# Mutating a minibinder against a Woesebacteria methyltransferase domain-containing protein

The target is a methyltransferase domain-containing protein from Candidatus Woesebacteria.

Target sequence: MNLTSVPLTYHWLIRKSIGRGIKTVLDVGCGDGEFISYISKGEKWKITGVDQHKSSILEAEKKGVYKKIYKSDVVHLPHEVRKSKYDLVFCSQVLEHLSKRNGKAAIKEWEKLSKRRIIITTPVKFIPYDRIEKDEKSENPYNIHLSGWAPEEFLKLGYSVRGQGSKLVYGKNGLLRKFPRLYWPPLILLSYLISILIYYRPYLATYLIAVKNK

Starting minibinder: MSKRYIKRTAKRYGMTEEEAKYFLLFLMLFEPNVSEFLEDVEKSGNGESDSSFFSSFFSSFFLPFLKRILD

This is the structural model for those sequences.
């Protein structure tokens, strides 16, 4: 399957952001390895994976693209991972599952392991829930323990930030959730036609792609 | 994407397993968290228009196009 061939889609944008000259990759929070298997197609990368879930790791090993996978907390990487530096550090869809505090600390540590590029992807958060997290000690049932990340947080850290997927179409209150599936092809086409605007305006996007070159 | 999830999707939307596979791959182009996305949609109740018309339209017009794009 060639998921990286359609311009401005999720896999294409990430593959484009990785660029050339990458030989070693750290895949932080690798899951079952499905995503990396699409974007590594045709490459000779030495890929090191890290994930906390044994069942996911077993599936990831079956993909046949990893040199080694470590079962570990993505915040506190094992010495065997930390002793090396990697051309690319890749962290897709992980930050939102960490507390804000742990996420900020983790980004700093992941950056230290990158030689050429670090790429982070995460959903663009809703602004109303950002204030709840600023009350660090709020534990009521309406507070979300998962973190939300805004493009400006990465801009302040020196990342370039791009958007993928129109929030109007794919978002929590988006059109795909309001209309029957017969309407999905034209709605998805509409989202695709405005992808260049979404790319440069990540606040309008469902997902952000943050890239830092070294 | 597991064979089990493809089978479940096929049954849920009245499609063949091949049709369901390409439907899921099409969504993956634009939404990396397809299973969570579809679960959210089904919980909202907007799946009600899943008539045999949608399945027939998908098979006849959309699937050949997707096969060409995705190999």
């Amino acid at each position: 399957m060639n998921l990286t061939s359609v311009p401005l889609t999720y896999h294409w944008l990430i593959r484009k952001s990785i660029g050339r000259g990458i030989k070693t990759v750290l895949d932080v929070g690798c899951g079952d390895g499905e995503f990396i298997s699409y974007i590594s197609k045709g490459e000779k990368w030495k890929i090191t994976g890290v994930d906390q879930h044994k069942s996911s790791i077993l599936e990831a090993e079956k993909k046949g693209v990893y040199k080694k996978i470590y079962k570990s907390d993505v915040v506190h990487l094992p010495h065997e991972v930390r002793k090396s530096k990697y051309d690319l550090v890749f962290c897709s869809q992980v930050l939102e599952h960490l507390s804000k505090r742990n996420g900020k600390a983790a980004i700093k540590e992941w950056e230290k392991l990158s030689k050429r590029r670090i790429i982070i992807t995460t959903p663009v958060k809703f602004i109303p829930y950002d204030r709840i997290e600023k009350d660090e000690k709020s534990e009521n049932p309406y507070n979300i323990h998962l973190s939300g990340w805004a493009p400006e947080e990465f801009l302040k850290l020196g990342y370039s930030v791009r958007g993928q997927g129109s929030k109007l179409v794919y978002g929590k209150n988006g059109l795909l959730r309001k209309f029957p599936r017969l309407y999905w092809p034209p709605l998805i086409l509409l989202s695709y036609l405005i992808s260049i605007l979404i790319y440069y305006r990540p606040y309008l996007a469902t997902y952000l792609i943050a890239v830092k070159n070294k | 994407m597991s064979k089990r999830y493809i089978k479940r999707t096929a049954k849920r939307y009245g499609m063949t397993e091949e049709e369901a596979k390409y439907f899921l791959l099409f969504l993956m182009l634009f939404e990396p968290n397809v299973s969570e996305f579809l679960e959210d949609v089904e919980k909202s109740g907007n799946g009600e228009s899943d008539s045999s018309f949608f399945s027939s339209f998908f098979s006849s017009f959309f699937l050949p196009f997707l096969k060409r794009i995705l190999d």

Nothing was tested at the bench, so all structures and effects on binding are model predictions.

## 1. Pro32Phe

Pro32Phe reduced predicted binding relative to the starting design, the first incumbent. The binder's Pro32 sat in the loop after helix 2, against target Tyr10 and Tyr207. The mutant could not be placed reliably, so its contacts are unknown. Proline is compact and restricts the backbone, and a phenyl ring may have been too bulky or left the loop too flexible.

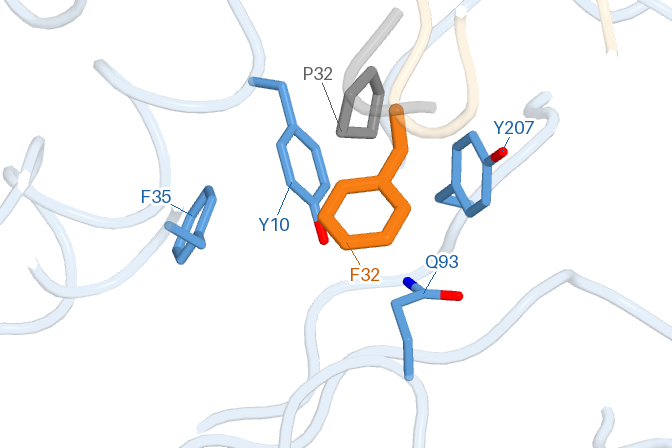
Pro32Phe near target Tyr10, Phe35, Gln93 and Tyr207, with the old side chain gray, the new one orange and target residues blue. Throughout, dashed lines are the polar contacts of just the one model drawn; a bond that most other predictions lack is treated as absent in the text.

## 2. Ser44Gly

With Ser44Gly, predicted binding was essentially unchanged, and the incumbent stayed. Ser44, in binder helix 3, only grazed target Arg177, and glycine made no lasting contact. The serine apparently contributed little.

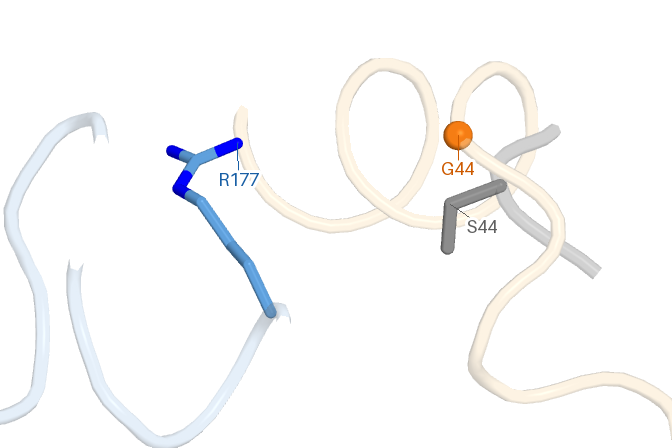
Ser44Gly beside target Arg177.

## 3. Leu38Ile/Asp50Tyr

Leu38Ile/Asp50Tyr was computed to be unfavorable. In binder helix 3, Leu38 had rested against target Trp184, a contact that isoleucine lost. Loop residue Asp50 had made no stable contact, whereas tyrosine reached target Pro180 and Arg181 and hydrogen-bonded to the latter's backbone. Binder Phe37 also gained target Tyr170. The added contacts did not rescue the pair, which was dropped.

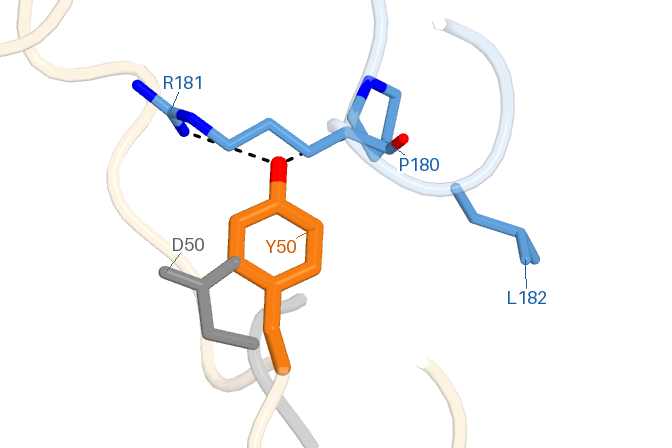
Asp50Tyr with target Pro180, Arg181 and Leu182.

## 4. Pro32Glu/Asn46Asp

Pro32Glu/Asn46Asp was predicted to impair binding severely. Besides removing the proline next to target Tyr10 and Tyr207, it altered loop residue Asn46, which had touched target Arg177 and Lys178 and hydrogen-bonded to the Arg177 backbone.

No dependable complex emerged. Aspartate might look suited to such basic neighbors, but unlike asparagine it cannot donate a side-chain hydrogen bond. Either mutation could have been responsible, although both replacements of Pro32 had now come with an uncertain pose.

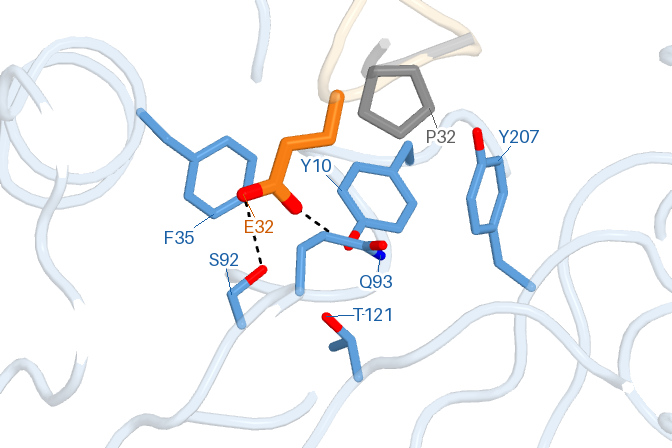
Pro32Glu among target Tyr10, Phe35, Ser92, Gln93, Thr121 and Tyr207.

## 5. Leu38Ile

On its own, Leu38Ile left predicted binding about the same and was not kept. The β-branched side chain again lost touch with target Trp184, so that contact seemed dispensable. This points to Asp50Tyr, alone or in combination, as the liability in mutant 3, though its new contacts do not show why.

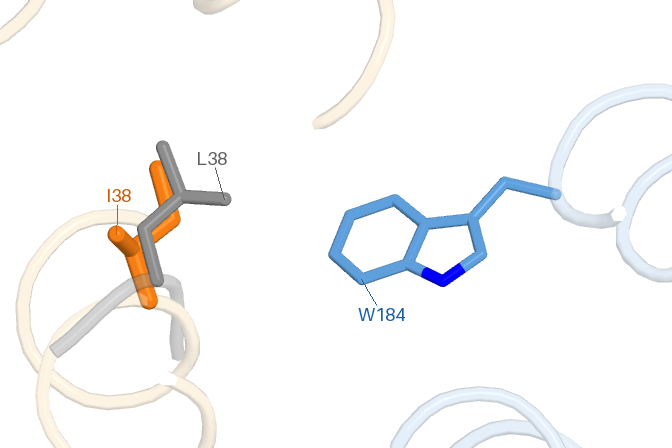
Leu38Ile next to target Trp184.

## 6. Phe37Met/Ile69Phe/Leu70Val

Predicted binding fell with Phe37Met/Ile69Phe/Leu70Val. Phe37, in binder helix 3, had lain against target Leu176, Arg177 and Trp184. Ile69 and Leu70, at the end of helix 4, had only brushed the target's N-terminal residues. The mutant's placement was too uncertain to interpret. Exchanging a well-surrounded flat ring for flexible methionine is a plausible cause, but it was not isolated.

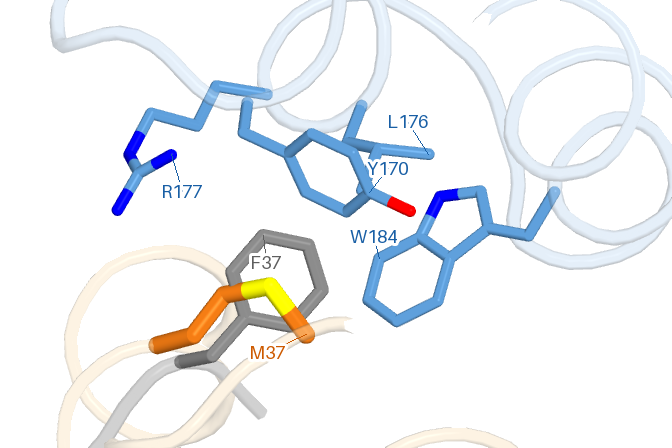
Phe37Met with target Tyr170, Leu176, Arg177 and Trp184.

## 7. Met1Asp/Leu29Phe

Met1Asp/Leu29Phe also reduced predicted binding. The binder's Met1 had made a backbone hydrogen bond to target Glu34, while aspartate merely skirted target Glu59. In helix 2, Phe29 kept leucine's contacts with target Leu3, Val6, Thr9 and Tyr10 and added a backbone hydrogen bond to Gln164.

Since position 29 lost no contacts, suspicion falls on the lost N-terminal bond and a negative charge near target glutamates, though a cost from the larger ring cannot be excluded.

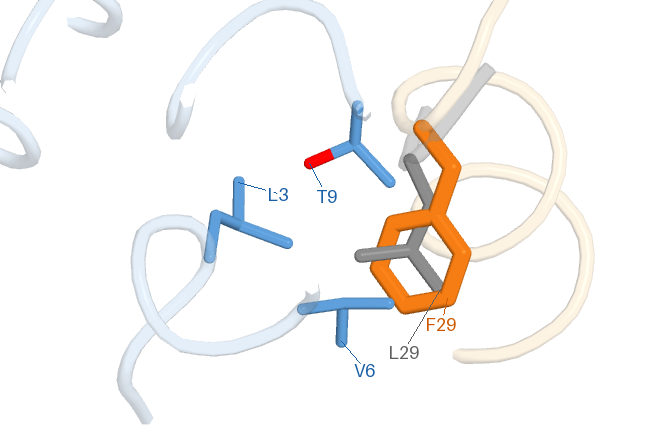
Leu29Phe against target Leu3, Val6 and Thr9.

## 8. Phe54Lys

Phe54Lys was predicted to weaken binding. Phe54, in binder helix 4, had leaned on target Arg181, and lysine found no stable partner. An aromatic face suits arginine's flat, charged group, whereas another cation would probably be repelled. Elsewhere, binder Asn33 lost its hydrogen bond to target Tyr207, while Phe37 gained target Tyr170.

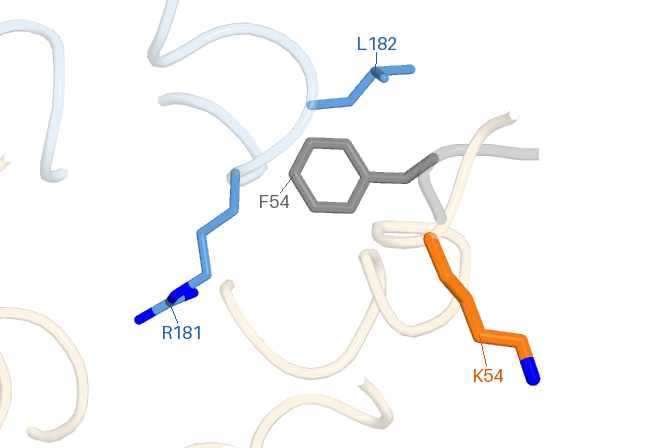
Phe54Lys near target Arg181 and Leu182.

## 9. Phe30Gly

Phe30Gly improved predicted binding and became the incumbent. Phe30, at the end of binder helix 2, had contacted target Thr9, Tyr170, Ile188 and Tyr192. Without the ring, the binder shifted, and the backbones of Gly30 and Leu27 hydrogen-bonded to target Tyr170. Binder Phe26 gained target Pro185 and Leu189, while Leu29 left target Leu3, Val6 and Thr9.

The ring had probably acted as a spacer, keeping the helix from a better seat. A side chain can touch plenty of the target and still be in the way.

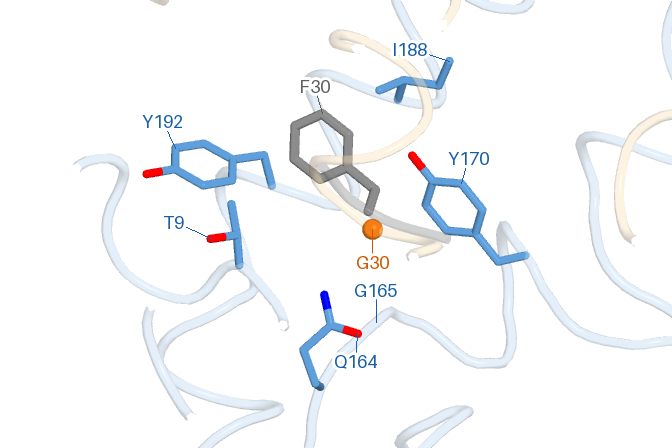
Phe30Gly with target Thr9, Gln164, Gly165, Tyr170, Ile188 and Tyr192.

## 10. Lys7Arg/Ile69Met/Leu70Phe

Added to the Gly30 incumbent, Lys7Arg/Ile69Met/Leu70Phe was computed to be favorable and was carried forward. Position 7, in binder helix 1, stayed out of contact. At the end of helix 4, Ile69 and Leu70 had made little or no contact, but Met69 reached target Val6, and Phe70 met Leu3 and Val6. Binder Phe54 also picked up target Leu182 and Pro185.

The longer hydrophobic side chains may have covered the patch that Leu29 had vacated, although credit cannot be divided among the mutations.

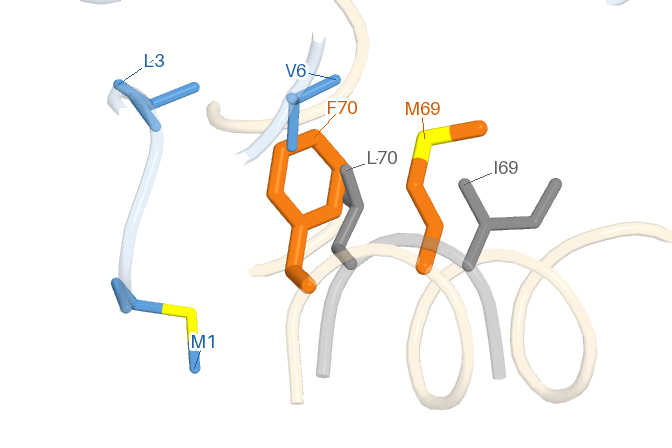
Leu70Phe and Ile69Met by target Met1, Leu3 and Val6.

## 11. Ser51Leu

Ser51Leu was predicted to improve binding, giving a new incumbent. Ser51, in the binder loop before helix 4, had no lasting contact, whereas leucine lay along target Arg181. Binder Glu48 gained target Pro180 and a hydrogen bond to the Arg181 backbone, and Phe70 reached target Met1. In exchange, binder Tyr13 lost Arg181 and Phe54 lost Leu182.

Arginine has a nonpolar stem, and covering it with leucine plausibly helped settle the loop.

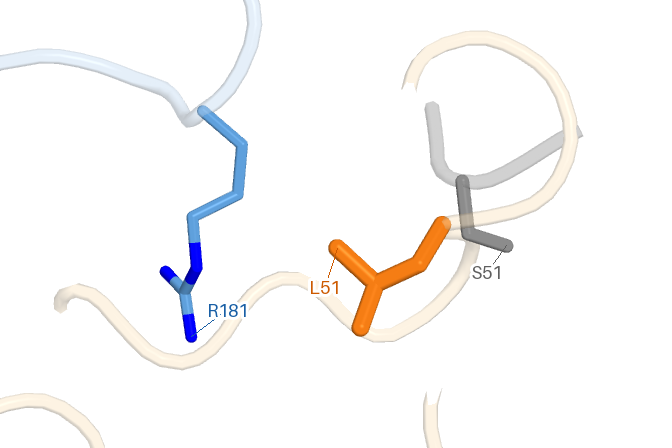
Ser51Leu alongside target Arg181.

## 12. Phe23Met/Phe26Trp/Asn46Leu

Predicted binding dropped sharply with Phe23Met/Phe26Trp/Asn46Leu. In binder helix 2, Met23 lost phenylalanine's contact with target Trp184. Trp26 retained target Pro185, Ile188 and Leu189 and added a hydrogen bond to the Pro185 backbone.

Asn46 had hydrogen-bonded to the backbones of target Leu176, Arg177 and Phe179. Leucine has no polar group for that job and fell out of contact. The losses at 23 and 46 look the likelier causes, but Trp26 was not tried alone.

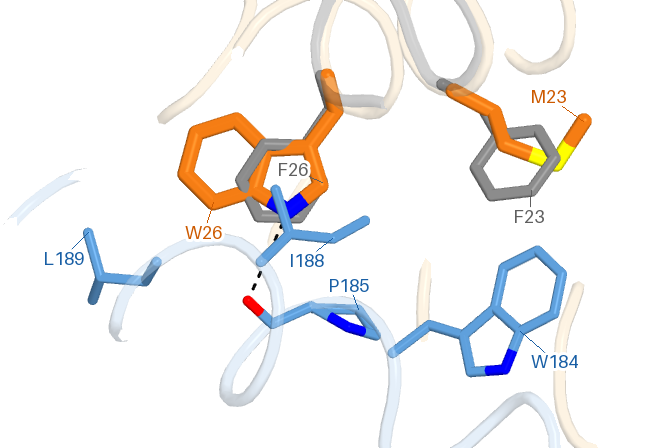
Phe26Trp and Phe23Met with target Trp184, Pro185, Ile188 and Leu189.

## 13. Phe37Lys/Val41Ile/Asn46Met

Phe37Lys/Val41Ile/Asn46Met came out unfavorable in the prediction. Lys37 gave up the ring's contacts with target Tyr170, Leu176, Arg177 and Trp184 and only grazed Tyr207. Also in helix 3, Ile41 kept valine's contact with Trp184 and extended to Leu176 and Arg177. Met46 touched target Pro180 but made none of asparagine's hydrogen bonds.

The extra reach at 41 apparently could not offset a charge replacing an aromatic ring and the loss of a polar anchor.

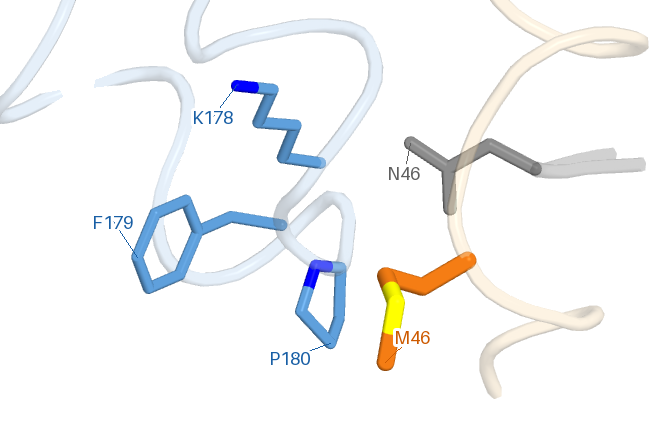
Asn46Met near target Lys178, Phe179 and Pro180, with the old binder superposed on the new pose.

## 14. Glu48Thr/Phe54Tyr/Asp71Glu

Glu48Thr/Phe54Tyr/Asp71Glu greatly reduced predicted binding. Binder Glu48 had touched target Pro180 and held Arg181 through a salt bridge and a hydrogen bond to its backbone. Short, neutral threonine scarcely reached Arg181. Tyr54 kept target Arg181 and Pro185 and added Leu182, while position 71 remained marginal beside target Met1. Losing the glutamate is the most natural explanation, though an unproven one.

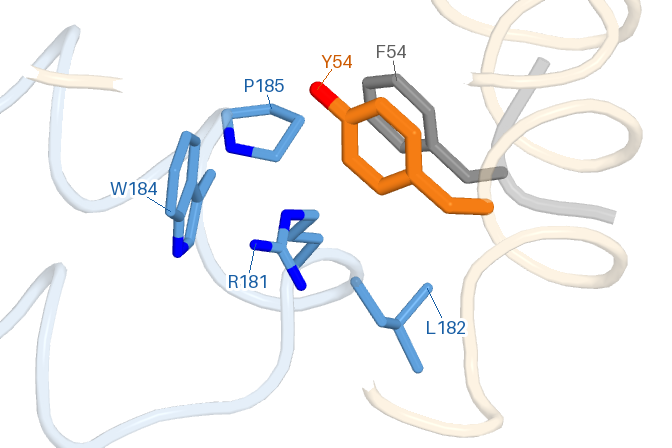
Phe54Tyr with target Arg181, Leu182, Trp184 and Pro185.

## 15. Tyr5Glu/Phe62Tyr

Tyr5Glu/Phe62Tyr improved predicted binding and replaced the incumbent. Neither residue at position 5, in binder helix 1, made stable contact with the target. In helix 4, Tyr62 rested on target Pro185 just as phenylalanine had. Both mutations made the binder more polar, but the contacts do not explain the gain.

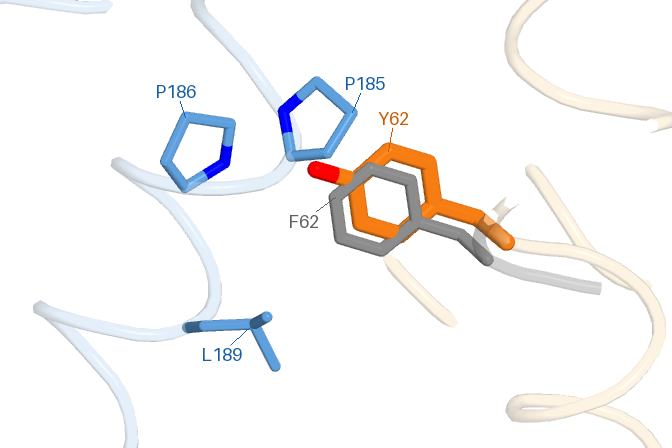
Phe62Tyr near target Pro185, Pro186 and Leu189.

## 16. Phe26Lys/Leu51Ser/Asp71Asn

Phe26Lys/Leu51Ser/Asp71Asn was computed to be strongly unfavorable and was discarded. Phe26 had covered target Pro185, Ile188 and Leu189, whereas lysine only brushed Tyr170 and Ile188. Ser51 gave up the Arg181 contact, and position 71 stayed clear of the target. The binder shifted, with its Tyr13 losing a hydrogen bond to target Arg181 and its Leu27 leaving Ile188.

A charge facing a hydrophobic patch probably compounded the reversal of the favorable Ser51Leu.

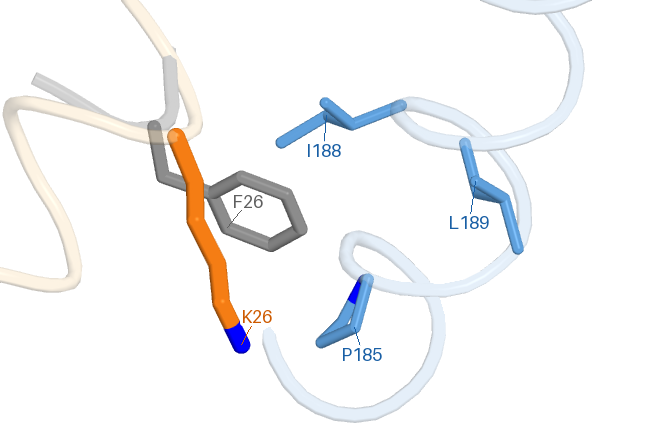
Phe26Lys with target Pro185, Ile188 and Leu189.

## The final design and what the target wants

Mutant 15 was the best overall, carrying Tyr5Glu/Lys7Arg/Phe30Gly/Ser51Leu/Phe62Tyr/Ile69Met/Leu70Phe. Its interface was modelled with confidence, and its predicted binding was far better than the starting design's.

Final sequence: MSKREIRRTAKRYGMTEEEAKYFLLFLMLGEPNVSEFLEDVEKSGNGESDLSFFSSFFSSFYLPFLKRMFD

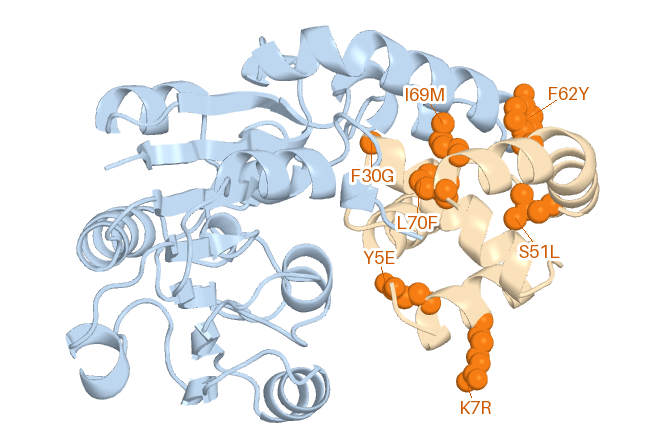
The final complex, with the target pale blue, the binder pale orange and side chains that differ from the start as orange spheres.

The predictions favor aromatic binder residues over the target's hydrophobic surface: Phe23 and Phe37 around Trp184, and Phe26 across Pro185, Ile188 and Leu189. At binder position 30 they favor glycine, which appears to let the helix 2 backbone reach target Tyr170. The next loop should keep Pro32 against target Tyr10 and Tyr207, with Glu31 and Asn33 hydrogen-bonding to Tyr207.

Around target Arg181, the favored mix is acidic Glu42 and Glu48 for the charge, with Leu51 and aromatic Phe54 for cover. Binder Asp40 pairs with target Arg177, and large hydrophobic residues at 69 and 70 seem to suit the target's N-terminal patch. Asn46 is prudent to retain, although it was only mutated in combinations and made no clear contact in the final model.

The predictions argue against restoring the ring at 30, replacing Pro32 or putting lysine at 54. From combined mutants, they also caution against lysine at 26 or 37 and against giving up the acid at 48.